Nanobody variants against ribonuclease DdI

The target was ribonuclease DdI from Dictyostelium discoideum.

Target sequence: SSKPGDFDFYLFVQQWIYSYCDSQTCIQNKEREAFTIHGLWPENSDGSYPSFCSGPSFNVNAIQDLEDQLNFDWPSLTGPNTDFWTHEFSKHGTCSITGPITDIHDYFATGIKLYTEFNITAALESENIYPSDSNTYKPVDITNAITTHFGGKPGIQCSSGQLSTVAVCIDKNSLSIMDCPDLQGWSCSGSVKFPSTA

Starting nanobody, numbered sequentially along the chain: EVQVVESGGGLVQPGGSLRLSCAASGFSFSGGRADIGWYRQAPGNQHERVAIIDVYGRTYYPDSVKGRFTISRDNAKNTGYLQMNSLKSEDTAVYYCATFLERLFADNRIYWGQGTQVTVSS

Backbone model:
Amino acid sequence: SSKPGDFDFYLFVQQWIYSYCDSQTCIQNKEREAFTIHGLWPENSDGSYPSFCSGPSFNVNAIQDLEDQLNFDWPSLTGPNTDFWTHEFSKHGTCSITGPITDIHDYFATGIKLYTEFNITAALESENIYPSDSNTYKPVDITNAITTHFGGKPGIQCSSGQLSTVAVCIDKNSLSIMDCPDLQGWSCSGSVKFPSTA
Amino acid sequence: EVQVVESGGGLVQPGGSLRLSCAASGFSFSGGRADIGWYRQAPGNQHERVAIIDVYGRTYYPDSVKGRFTISRDNAKNTGYLQMNSLKSEDTAVYYCATFLERLFADNRIYWGQGTQVTVSS
Repeated sequence: SSKPGDFDFYLFVQQWIYSYCDSQTCIQNKEREAFTIHGLWPENSDGSYPSFCSGPSFNVNAIQDLEDQLNFDWPSLTGPNTDFWTHEFSKHGTCSITGPITDIHDYFATGIKLYTEFNITAALESENIYPSDSNTYKPVDITNAITTHFGGKPGIQCSSGQLSTVAVCIDKNSLSIMDCPDLQGWSCSGSVKFPSTA
Repeated sequence: EVQVVESGGGLVQPGGSLRLSCAASGFSFSGGRADIGWYRQAPGNQHERVAIIDVYGRTYYPDSVKGRFTISRDNAKNTGYLQMNSLKSEDTAVYYCATFLERLFADNRIYWGQGTQVTVSS
């Protein structure tokens, strides 16, 4: 869909730096043991999604007050952060201008708020799931830890047998957590690593 | 390394047409997935998005160019195109091609070309 607000819910997507950087060449001084924001993505229950809706062009001046926080929480691992934010707003943010999110600033501020609220590392640690270069974990234990800690079933993605991406699902009107529907591509099979080094 | 190179710019009279090309290397449109965009920048202005074609072939245009510009792609040639018709003086700008990888592959970098000048003048 091409119109803002024509979607079912948000995926709020965080990526594990070490898993991402095992498969991609990352900027070394940005590598650390953390989940960071990939994006806040309008999504439909059937797996389709709107893209590149009509809306304002991204302008970094609109988020000047958030920039230090975004540099830390929402970095690009392979290039300039402003290019990454431009892309995320152009593709996903323009489709998110609905009721609770009214402009560029609201979009990125909402991302920071959700990141603070949904600390994936803390949720996993609460069930003794820690980064480790030797241990493996069952995907169901990962999703159960997150579900228990946040109250909503997540989606997860793996790359090369490593936990790489976690999404929580967010109601588009209340911006509160909800259960993710079963979406193609948001599950892992077999035991997975949760690396503590890239 | 992904690189993009624009070509096809030049001087054209009002009402005329130009076709811009965006040749990509270091990444295959057929084997990988990328959105292709065209942006323009006149002196003293920010980049303006003028056309996007996504991985599914859906196209998006702002009102300023809708009906006059057409974006297309030829994945076999690893090339995107912008057909610009009914050109106006306000279309004068440096035109940039950008490629964006599909979100499921978690590559969040935009790859920009160096730009090609389009000048619409009598």

All structures and binding effects described here were computed, not measured.

1. The first variant carried p.Phe100Glu/p.Asp107Gly in CDR3. Binder Phe100 had rested against target His87, while Asp107 only grazed target Tyr20 and Thr78. Owing to these mutations, the predicted complex weakened greatly, and the starting design remained the current lead. No reliable pose emerged. Trading an aromatic contact for a charge may have hurt, but the two effects were not separated.

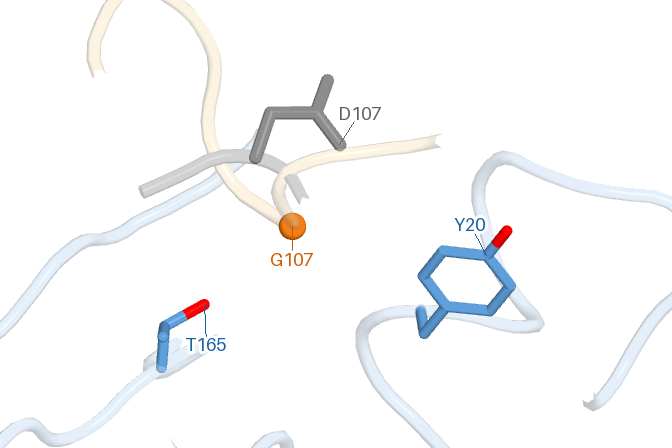
Close-up of p.Asp107Gly near target Tyr20 and Thr165, with the old binder laid onto the new pose (old side chain gray, new residue orange, target blue). Here and below, any dashes link polar atoms that lie close in one sampled model; the text follows the consensus of the predictions, so the two can differ.

2. In p.Asp107Gly/p.Asn108Phe, the same glycine accompanied a change at binder Asn108, which had touched target Phe84. With both in place, the binder was predicted to outperform the current lead and replaced it. Phe108 lay against target Phe84 and His87, and its backbone hydrogen-bonded to target Thr78; Gly107 made little contact. A nonpolar side chain plausibly suited those two rings, although the glycine may also have helped the loop settle.

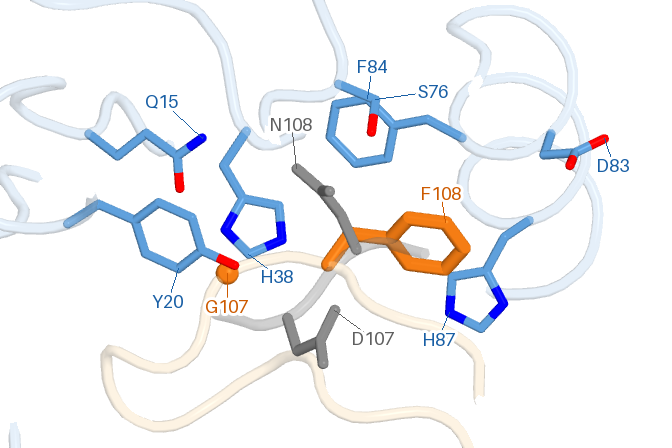
Mutations p.Asp107Gly/p.Asn108Phe with target Gln15, Tyr20, His38, Phe84 and His87.

3. Mutation p.Tyr60His changed a CDR2 tyrosine that lay against target Ser51 and Phe52. With this mutation, predicted binding improved, and it was carried forward. His60 kept the contact with target Phe52 and hydrogen-bonded to its backbone. Binder Asp54 and Arg58 gained hydrogen bonds to target Ser51, and binder Asp35 met target Phe52. A smaller polar residue may have let these neighbours sit closer.

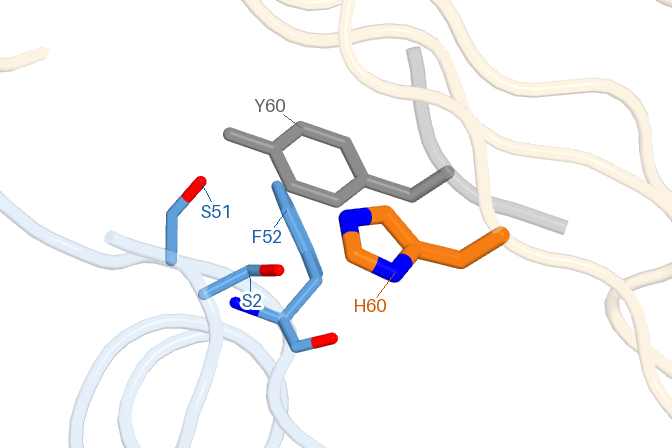
Mutation p.Tyr60His with target Ser2, Ser51 and Phe52.

4. Here p.Asp54Gln/p.Phe100Leu/p.Gly107Leu was examined. Binder Asp54 had hydrogen-bonded to target Ser51 and touched Phe52, binder Phe100 had met target His87, and binder Gly107 had made only glancing contacts. Predicted binding was greatly diminished, and no dependable pose was found. A longer side chain at 54, the lost ring at 100 or added bulk at 107 could each have contributed.

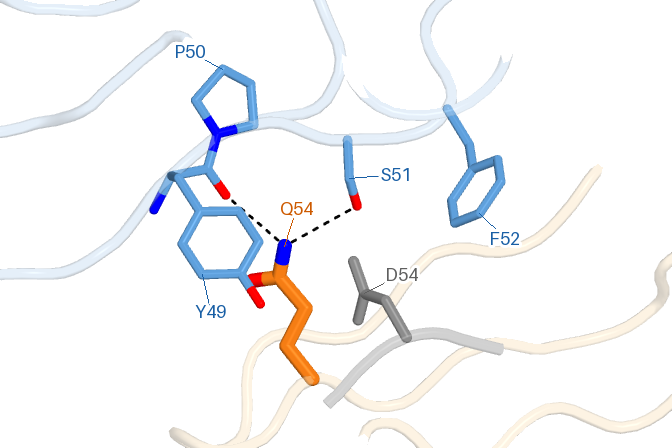
Mutation p.Asp54Gln with target Tyr49, Pro50, Ser51 and Phe52.

5. Variant p.Arg58Val/p.Glu102Thr changed two charged residues. Arg58 had hydrogen-bonded to target Ser51 and the Tyr49 backbone. Glu102 had hydrogen-bonded to target His38 and His92, touched Trp41 and formed a salt bridge with Lys91, despite the nearby like charge of target Glu88. Owing to the pair, the modelled complex weakened sharply and could not be placed reliably. Both shorter, neutral replacements were probably unable to maintain those polar networks.

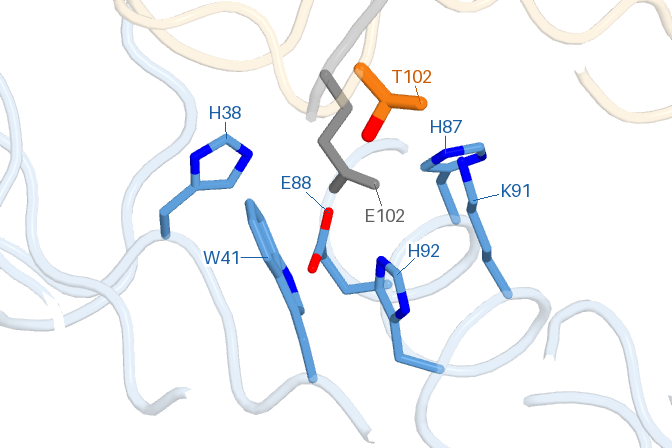
Mutation p.Glu102Thr with target His38, Trp41, Glu88, Lys91 and His92.

6. Next came p.Arg103Val/p.Phe108Trp. Arg103 had lain against target Trp41 and Tyr49 and formed a salt bridge with Glu43. In the current lead, Phe108 touched target His38, Phe84 and His87, with its backbone bonded to target Tyr20. With these mutations in place, the binder was predicted to fall far short of the current lead. Its pose was uncertain, leaving both uncompensated loss of the arginine contacts and crowding by tryptophan as possible causes.

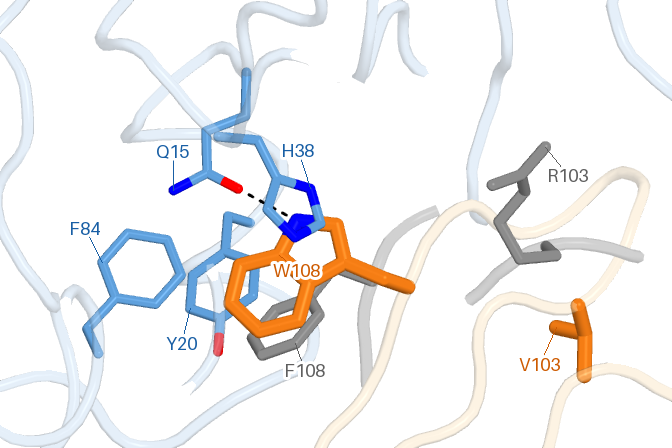
Mutations p.Arg103Val/p.Phe108Trp with target Gln15, Tyr20, His38 and Phe84, the old binder laid onto the new pose.

7. Variant p.Arg103Lys/p.Arg109His altered the same Arg103 along with Arg109, which had touched target Gln24. With these mutations, predicted binding weakened. Lys103 held no stable contact, whereas His109 hydrogen-bonded to target Tyr20 and Gln24, and binder Phe105 reached target Trp41 and Gln157. Keeping a positive charge at 103 did not preserve its contacts, perhaps because lysine lacks the flat guanidinium group that lies well against aromatic rings.

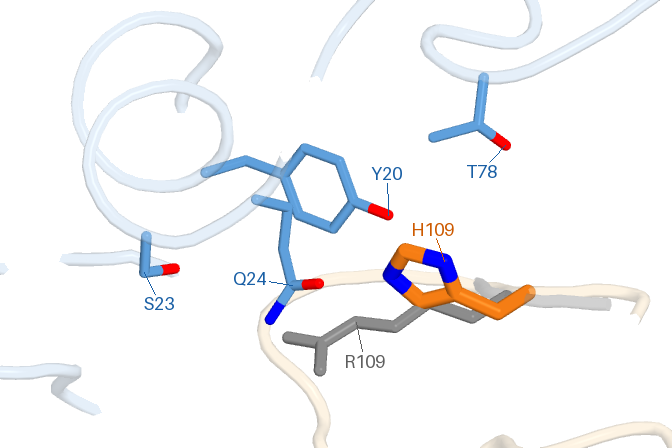
Mutation p.Arg109His with target Tyr20, Ser23, Gln24 and Thr78.

8. Here p.Asp54Asn/p.Glu102Gln was examined, turning two acids into amides. Asp54 had bonded to target Ser51, and Glu102 to target His38, His92 and Lys91. Computed binding was severely diminished, with no trustworthy pose. Because the shapes hardly changed, charge or hydrogen-bonding pattern probably mattered. Glutamine cannot form the salt bridge to target Lys91, though the change at 54 may have shared the blame.

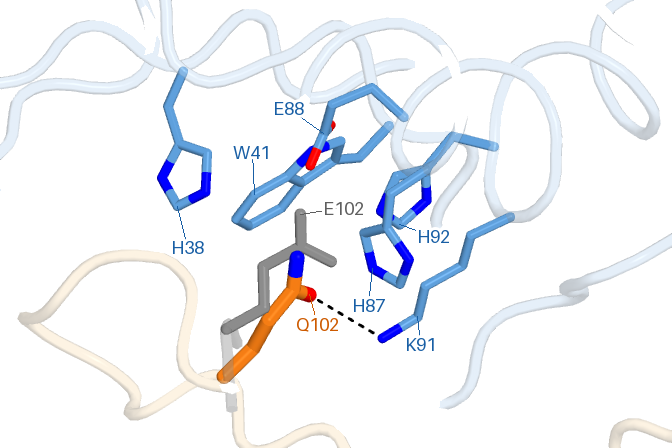
Mutation p.Glu102Gln with target His38, Trp41, Glu88, Lys91 and His92.

9. Variant p.Val55Phe/p.Arg103Leu changed Val55, which had brushed target Tyr49, and Arg103, the partner of target Trp41, Glu43 and Tyr49. Owing to these mutations, the predicted complex weakened. Phe55 stayed peripheral, Leu103 found no lasting partner, and binder Glu102 lost its hydrogen bond to target His38. New contacts between binder Arg33 and target Tyr49 apparently did not make up for the losses in CDR3.

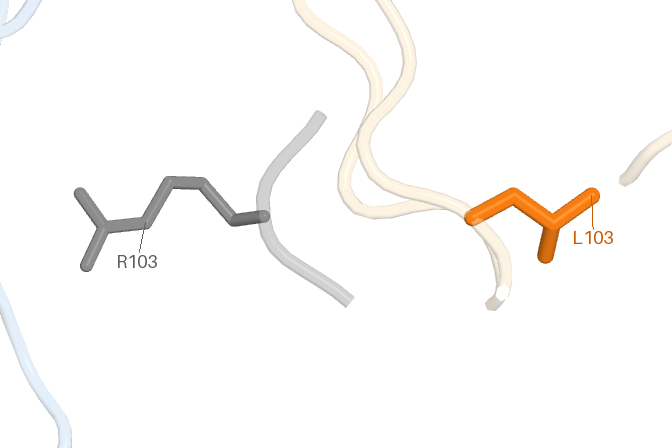
Mutation p.Arg103Leu, with the old binder laid onto the new pose and no target residue near enough to draw.

10. Mutation p.Phe100Tyr added a hydroxyl to the ring beside target His87. With it in place, the binder roughly matched the current lead in predicted binding, and the mutation was not kept. Tyr100 still rested on target His87, suggesting that the ring was the useful part. Extra hydrogen bonds from binder Arg58, His60 and Glu102 brought no clear benefit.

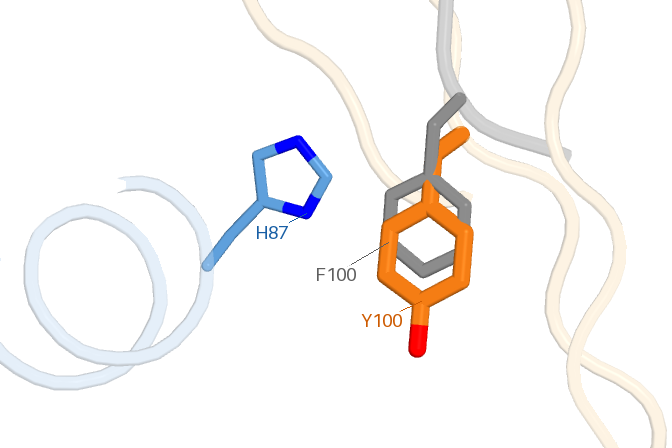
Mutation p.Phe100Tyr with target His87.

11. In p.Tyr56Ser/p.Phe108Tyr, the old Tyr56 had contacted target Ser48 and Tyr49, and Phe108 had contacted target His38, Phe84 and His87. With this pair, predicted binding weakened drastically, and the binder had no well-defined placement. Serine may have given up useful aromatic surface, or the added hydroxyl at 108 may have been hard to accommodate.

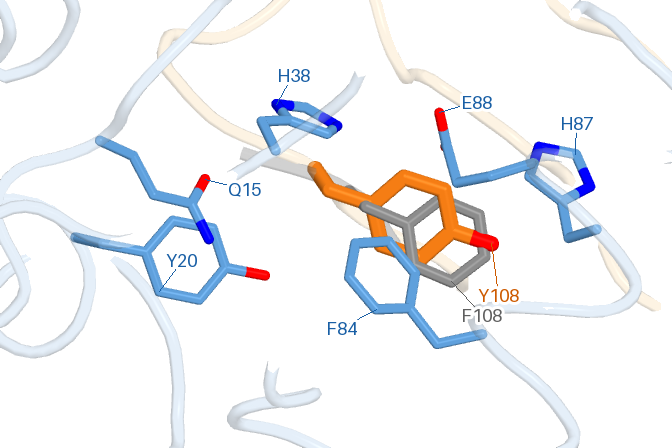
Mutation p.Phe108Tyr with target Tyr20, His38, Phe84, His87 and Glu88.

12. Here p.His60Phe/p.Phe108Asn was examined. His60 had touched target Phe52 and bonded to its backbone, while Phe108 had sat among target His38, Phe84 and His87. Predicted binding was greatly diminished, and no reliable pose remained. The pair restored the original asparagine at 108 and a six-membered ring at 60, so it may have undone both earlier gains.

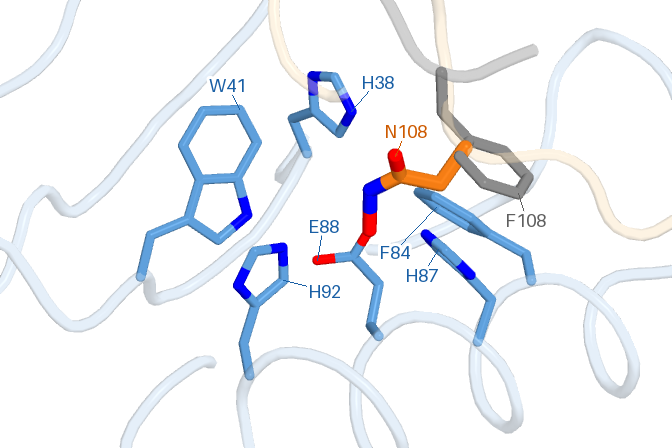
Mutation p.Phe108Asn with target His38, Trp41, Phe84, His87, Glu88 and His92.

13. Variant p.Arg58Lys/p.Phe108Leu changed the same Phe108 and the arginine bonded to target Tyr49 and Ser51. The predicted complex stayed about as strong as before, and the current lead was retained. Leu108 kept the phenylalanine's contacts, suggesting that an aliphatic side chain could serve there. Lys58 bonded to the backbones of target Ser2, Ser51 and Phe52, perhaps offsetting binder His60's lost hold on target Phe52.

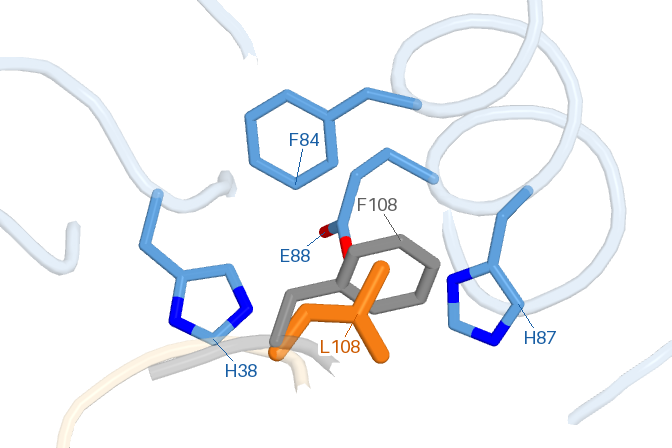
Mutation p.Phe108Leu with target His38, Phe84, His87 and Glu88.

14. Variant p.Ile52Tyr/p.Arg58Tyr put two rings into CDR2. Binder Ile52 had touched target Phe52, and binder Arg58 had bonded to target Tyr49 and Ser51. With both tyrosines in place, the binder was predicted to underperform the current lead by a wide margin. Tyr52 reached target Phe52, His87 and Lys91, but Tyr58 made no consistent contact. Binder Asp54 and Glu102 lost their bonds to target Ser51 and His38, respectively, so the added bulk may have displaced useful polar contacts.

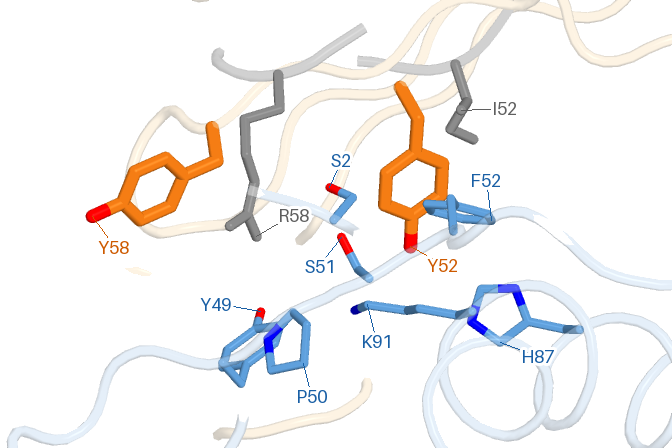
Mutations p.Ile52Tyr/p.Arg58Tyr with target Tyr49, Ser51, Phe52, His87 and Lys91.

15. Next came p.Val55Phe/p.Arg103Ser/p.Leu104Pro. Val55 had grazed target Tyr49, Arg103 had engaged target Trp41, Glu43 and Tyr49, and Leu104 had lacked a stable partner. With these mutations, predicted binding improved, and all three entered the current lead. Phe55 and Ser103 made only light contact, but Pro104 nestled against target Trp41 and Trp186, with a backbone hydrogen bond to target Thr165. Binder Phe105 also gained contact with target Gln157. Proline stiffens loops and stacks well on tryptophan, which may have outweighed the lost salt bridge, although its effect was not isolated.

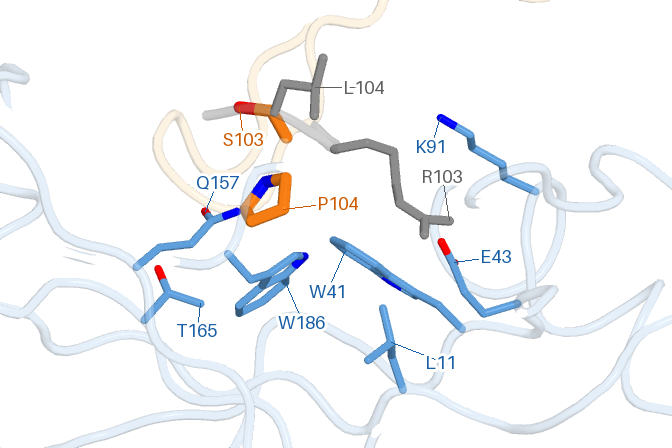
Mutations p.Arg103Ser/p.Leu104Pro with target Trp41, Glu43, Gln157, Thr165 and Trp186.

16. Here p.Pro104Val/p.Arg109His was examined. Pro104 had lain against the two target tryptophans, while Arg109 had touched target Thr78 and bonded to the Thr25 backbone. Modelled binding was sharply diminished. Yet Val104 kept the proline's contacts and added others, and His109 bonded to target Tyr20 and Gln24. Although binder Glu102 no longer pressed against target His38, the contacts did not explain so large a drop; lost loop rigidity was one possibility.

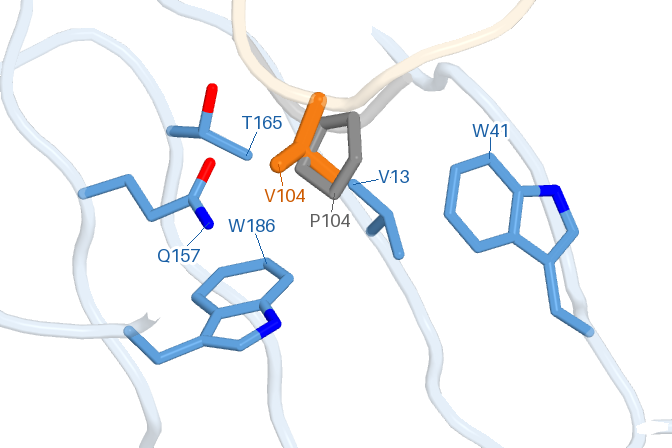
Mutation p.Pro104Val with target Val13, Trp41, Gln157, Thr165 and Trp186.

17. Variant p.Phe55Val/p.His60Ser changed Phe55, which had skimmed target Tyr49, and His60, which had touched target Phe52 and bonded to the Ser51 and Phe52 backbones. The predicted complex held about as well as before, and neither mutation was kept. Both new residues made only faint contact, while binder Thr59 gained a backbone hydrogen bond to target Ser1. Being compact and polar may therefore have mattered more at 60 than histidine's particular bonds.

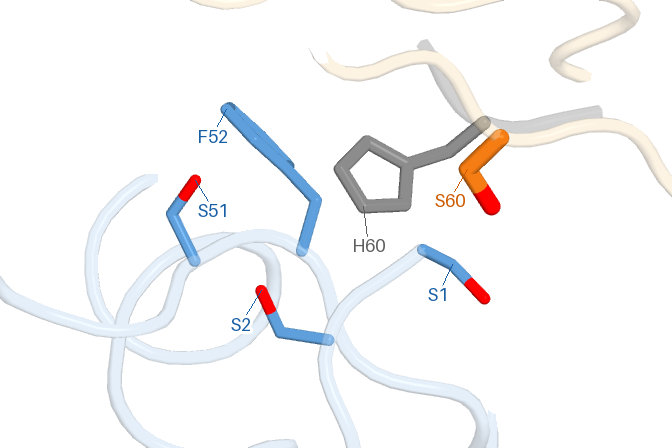
Mutation p.His60Ser with target Ser1, Ser2, Ser51 and Phe52.

18. In p.Phe105Leu/p.Ala106Arg, both old residues had made backbone hydrogen bonds: Phe105 to target Gln157, which it also lay against, and Ala106 to target Tyr20. With the pair in place, the binder was predicted to outperform the current lead and succeeded it. Both bonds persisted, and Leu105 spread its contact across target Gln157, Cys158 and Ser159. Leucine may have fitted this strand better, although Arg106 could have contributed without making a new contact.

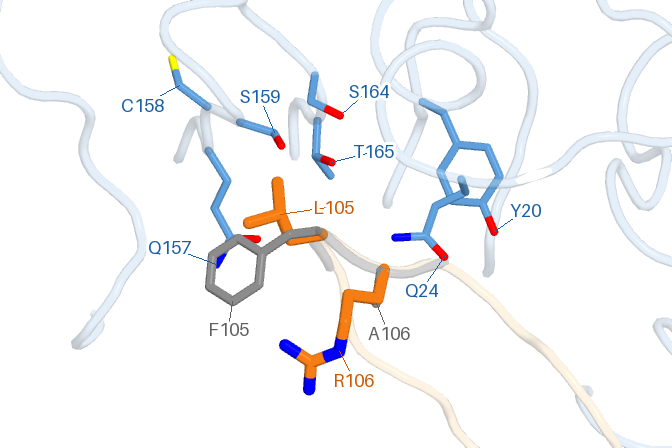
Mutations p.Phe105Leu/p.Ala106Arg with target Tyr20, Gln24, Gln157, Cys158 and Ser159.

19. Variant p.Pro104Ser/p.Phe108Glu replaced the proline against target Trp41, Gln157 and Trp186 and the phenylalanine against target Phe84 and His87. With these mutations, predicted binding weakened greatly, and the current lead stood. No credible pose was obtained. Both changes put polar groups where nonpolar ones had met aromatic rings, and Glu108 may also have been repelled by target Glu88.

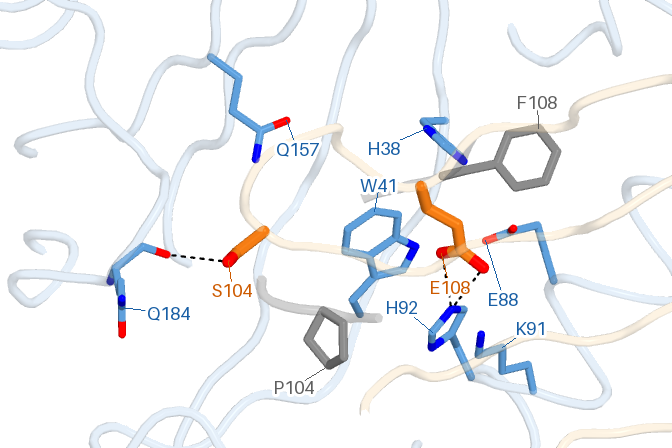
Mutations p.Pro104Ser/p.Phe108Glu with target His38, Trp41, Glu88, Lys91 and Gln157, the old binder laid onto the new pose.

The best design overall was variant 18, which had a confidently modelled interface and was predicted to bind far better than the start. It carried p.Val55Phe/p.Tyr60His/p.Arg103Ser/p.Leu104Pro/p.Phe105Leu/p.Ala106Arg/p.Asp107Gly/p.Asn108Phe.

Final sequence: EVQVVESGGGLVQPGGSLRLSCAASGFSFSGGRADIGWYRQAPGNQHERVAIIDFYGRTHYPDSVKGRFTISRDNAKNTGYLQMNSLKSEDTAVYYCATFLESPLRGFRIYWGQGTQVTVSS

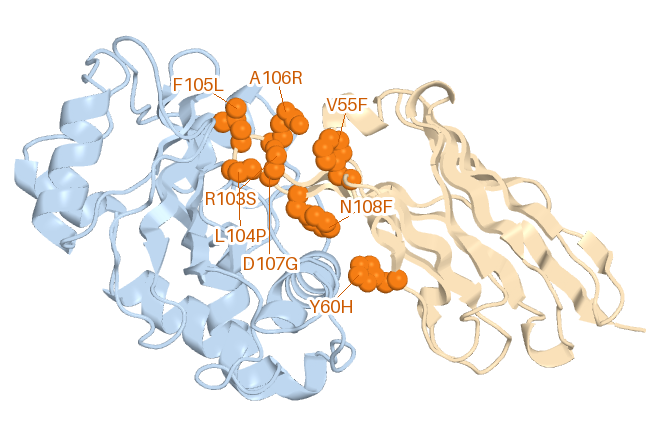
The whole final complex, with the target pale blue, the binder pale orange and side chains that differ from the start as orange spheres.

Against this target, the predictions favored a CDR3 combining one acid with well-fitted nonpolar residues. Binder Glu102 engaged target His38, Lys91 and His92. Around it, the preferred residues were phenylalanine or tyrosine at 100 for target His87, proline at 104 for target Trp41 and Trp186, leucine at 105 for the target strand from Gln157 to Ser159, and phenylalanine or leucine at 108 for target Phe84 and His87. The binder backbone at 106 held target Tyr20, and binder Arg109 reached target Thr25 and Thr78.

At the second patch, target Tyr49 to Phe52, the predictions favored keeping binder Ile52 and Tyr56 for nonpolar contact, Asp54 and an arginine or lysine at 58 for hydrogen bonds, and a compact polar residue at 60. Binder Asp35, never mutated, touched target Phe52 and paired with target Lys91.

The predictions disfavored variants that neutralized binder Asp54 or Glu102, removed the ring at 56 or 100, put tyrosines at 52 and 58, placed histidine at 109, or made 108 larger or more polar. Giving up binder Arg103 was favorable only alongside Pro104. Most of these preferences came from combined mutations, so their assignment to single positions remained an inference.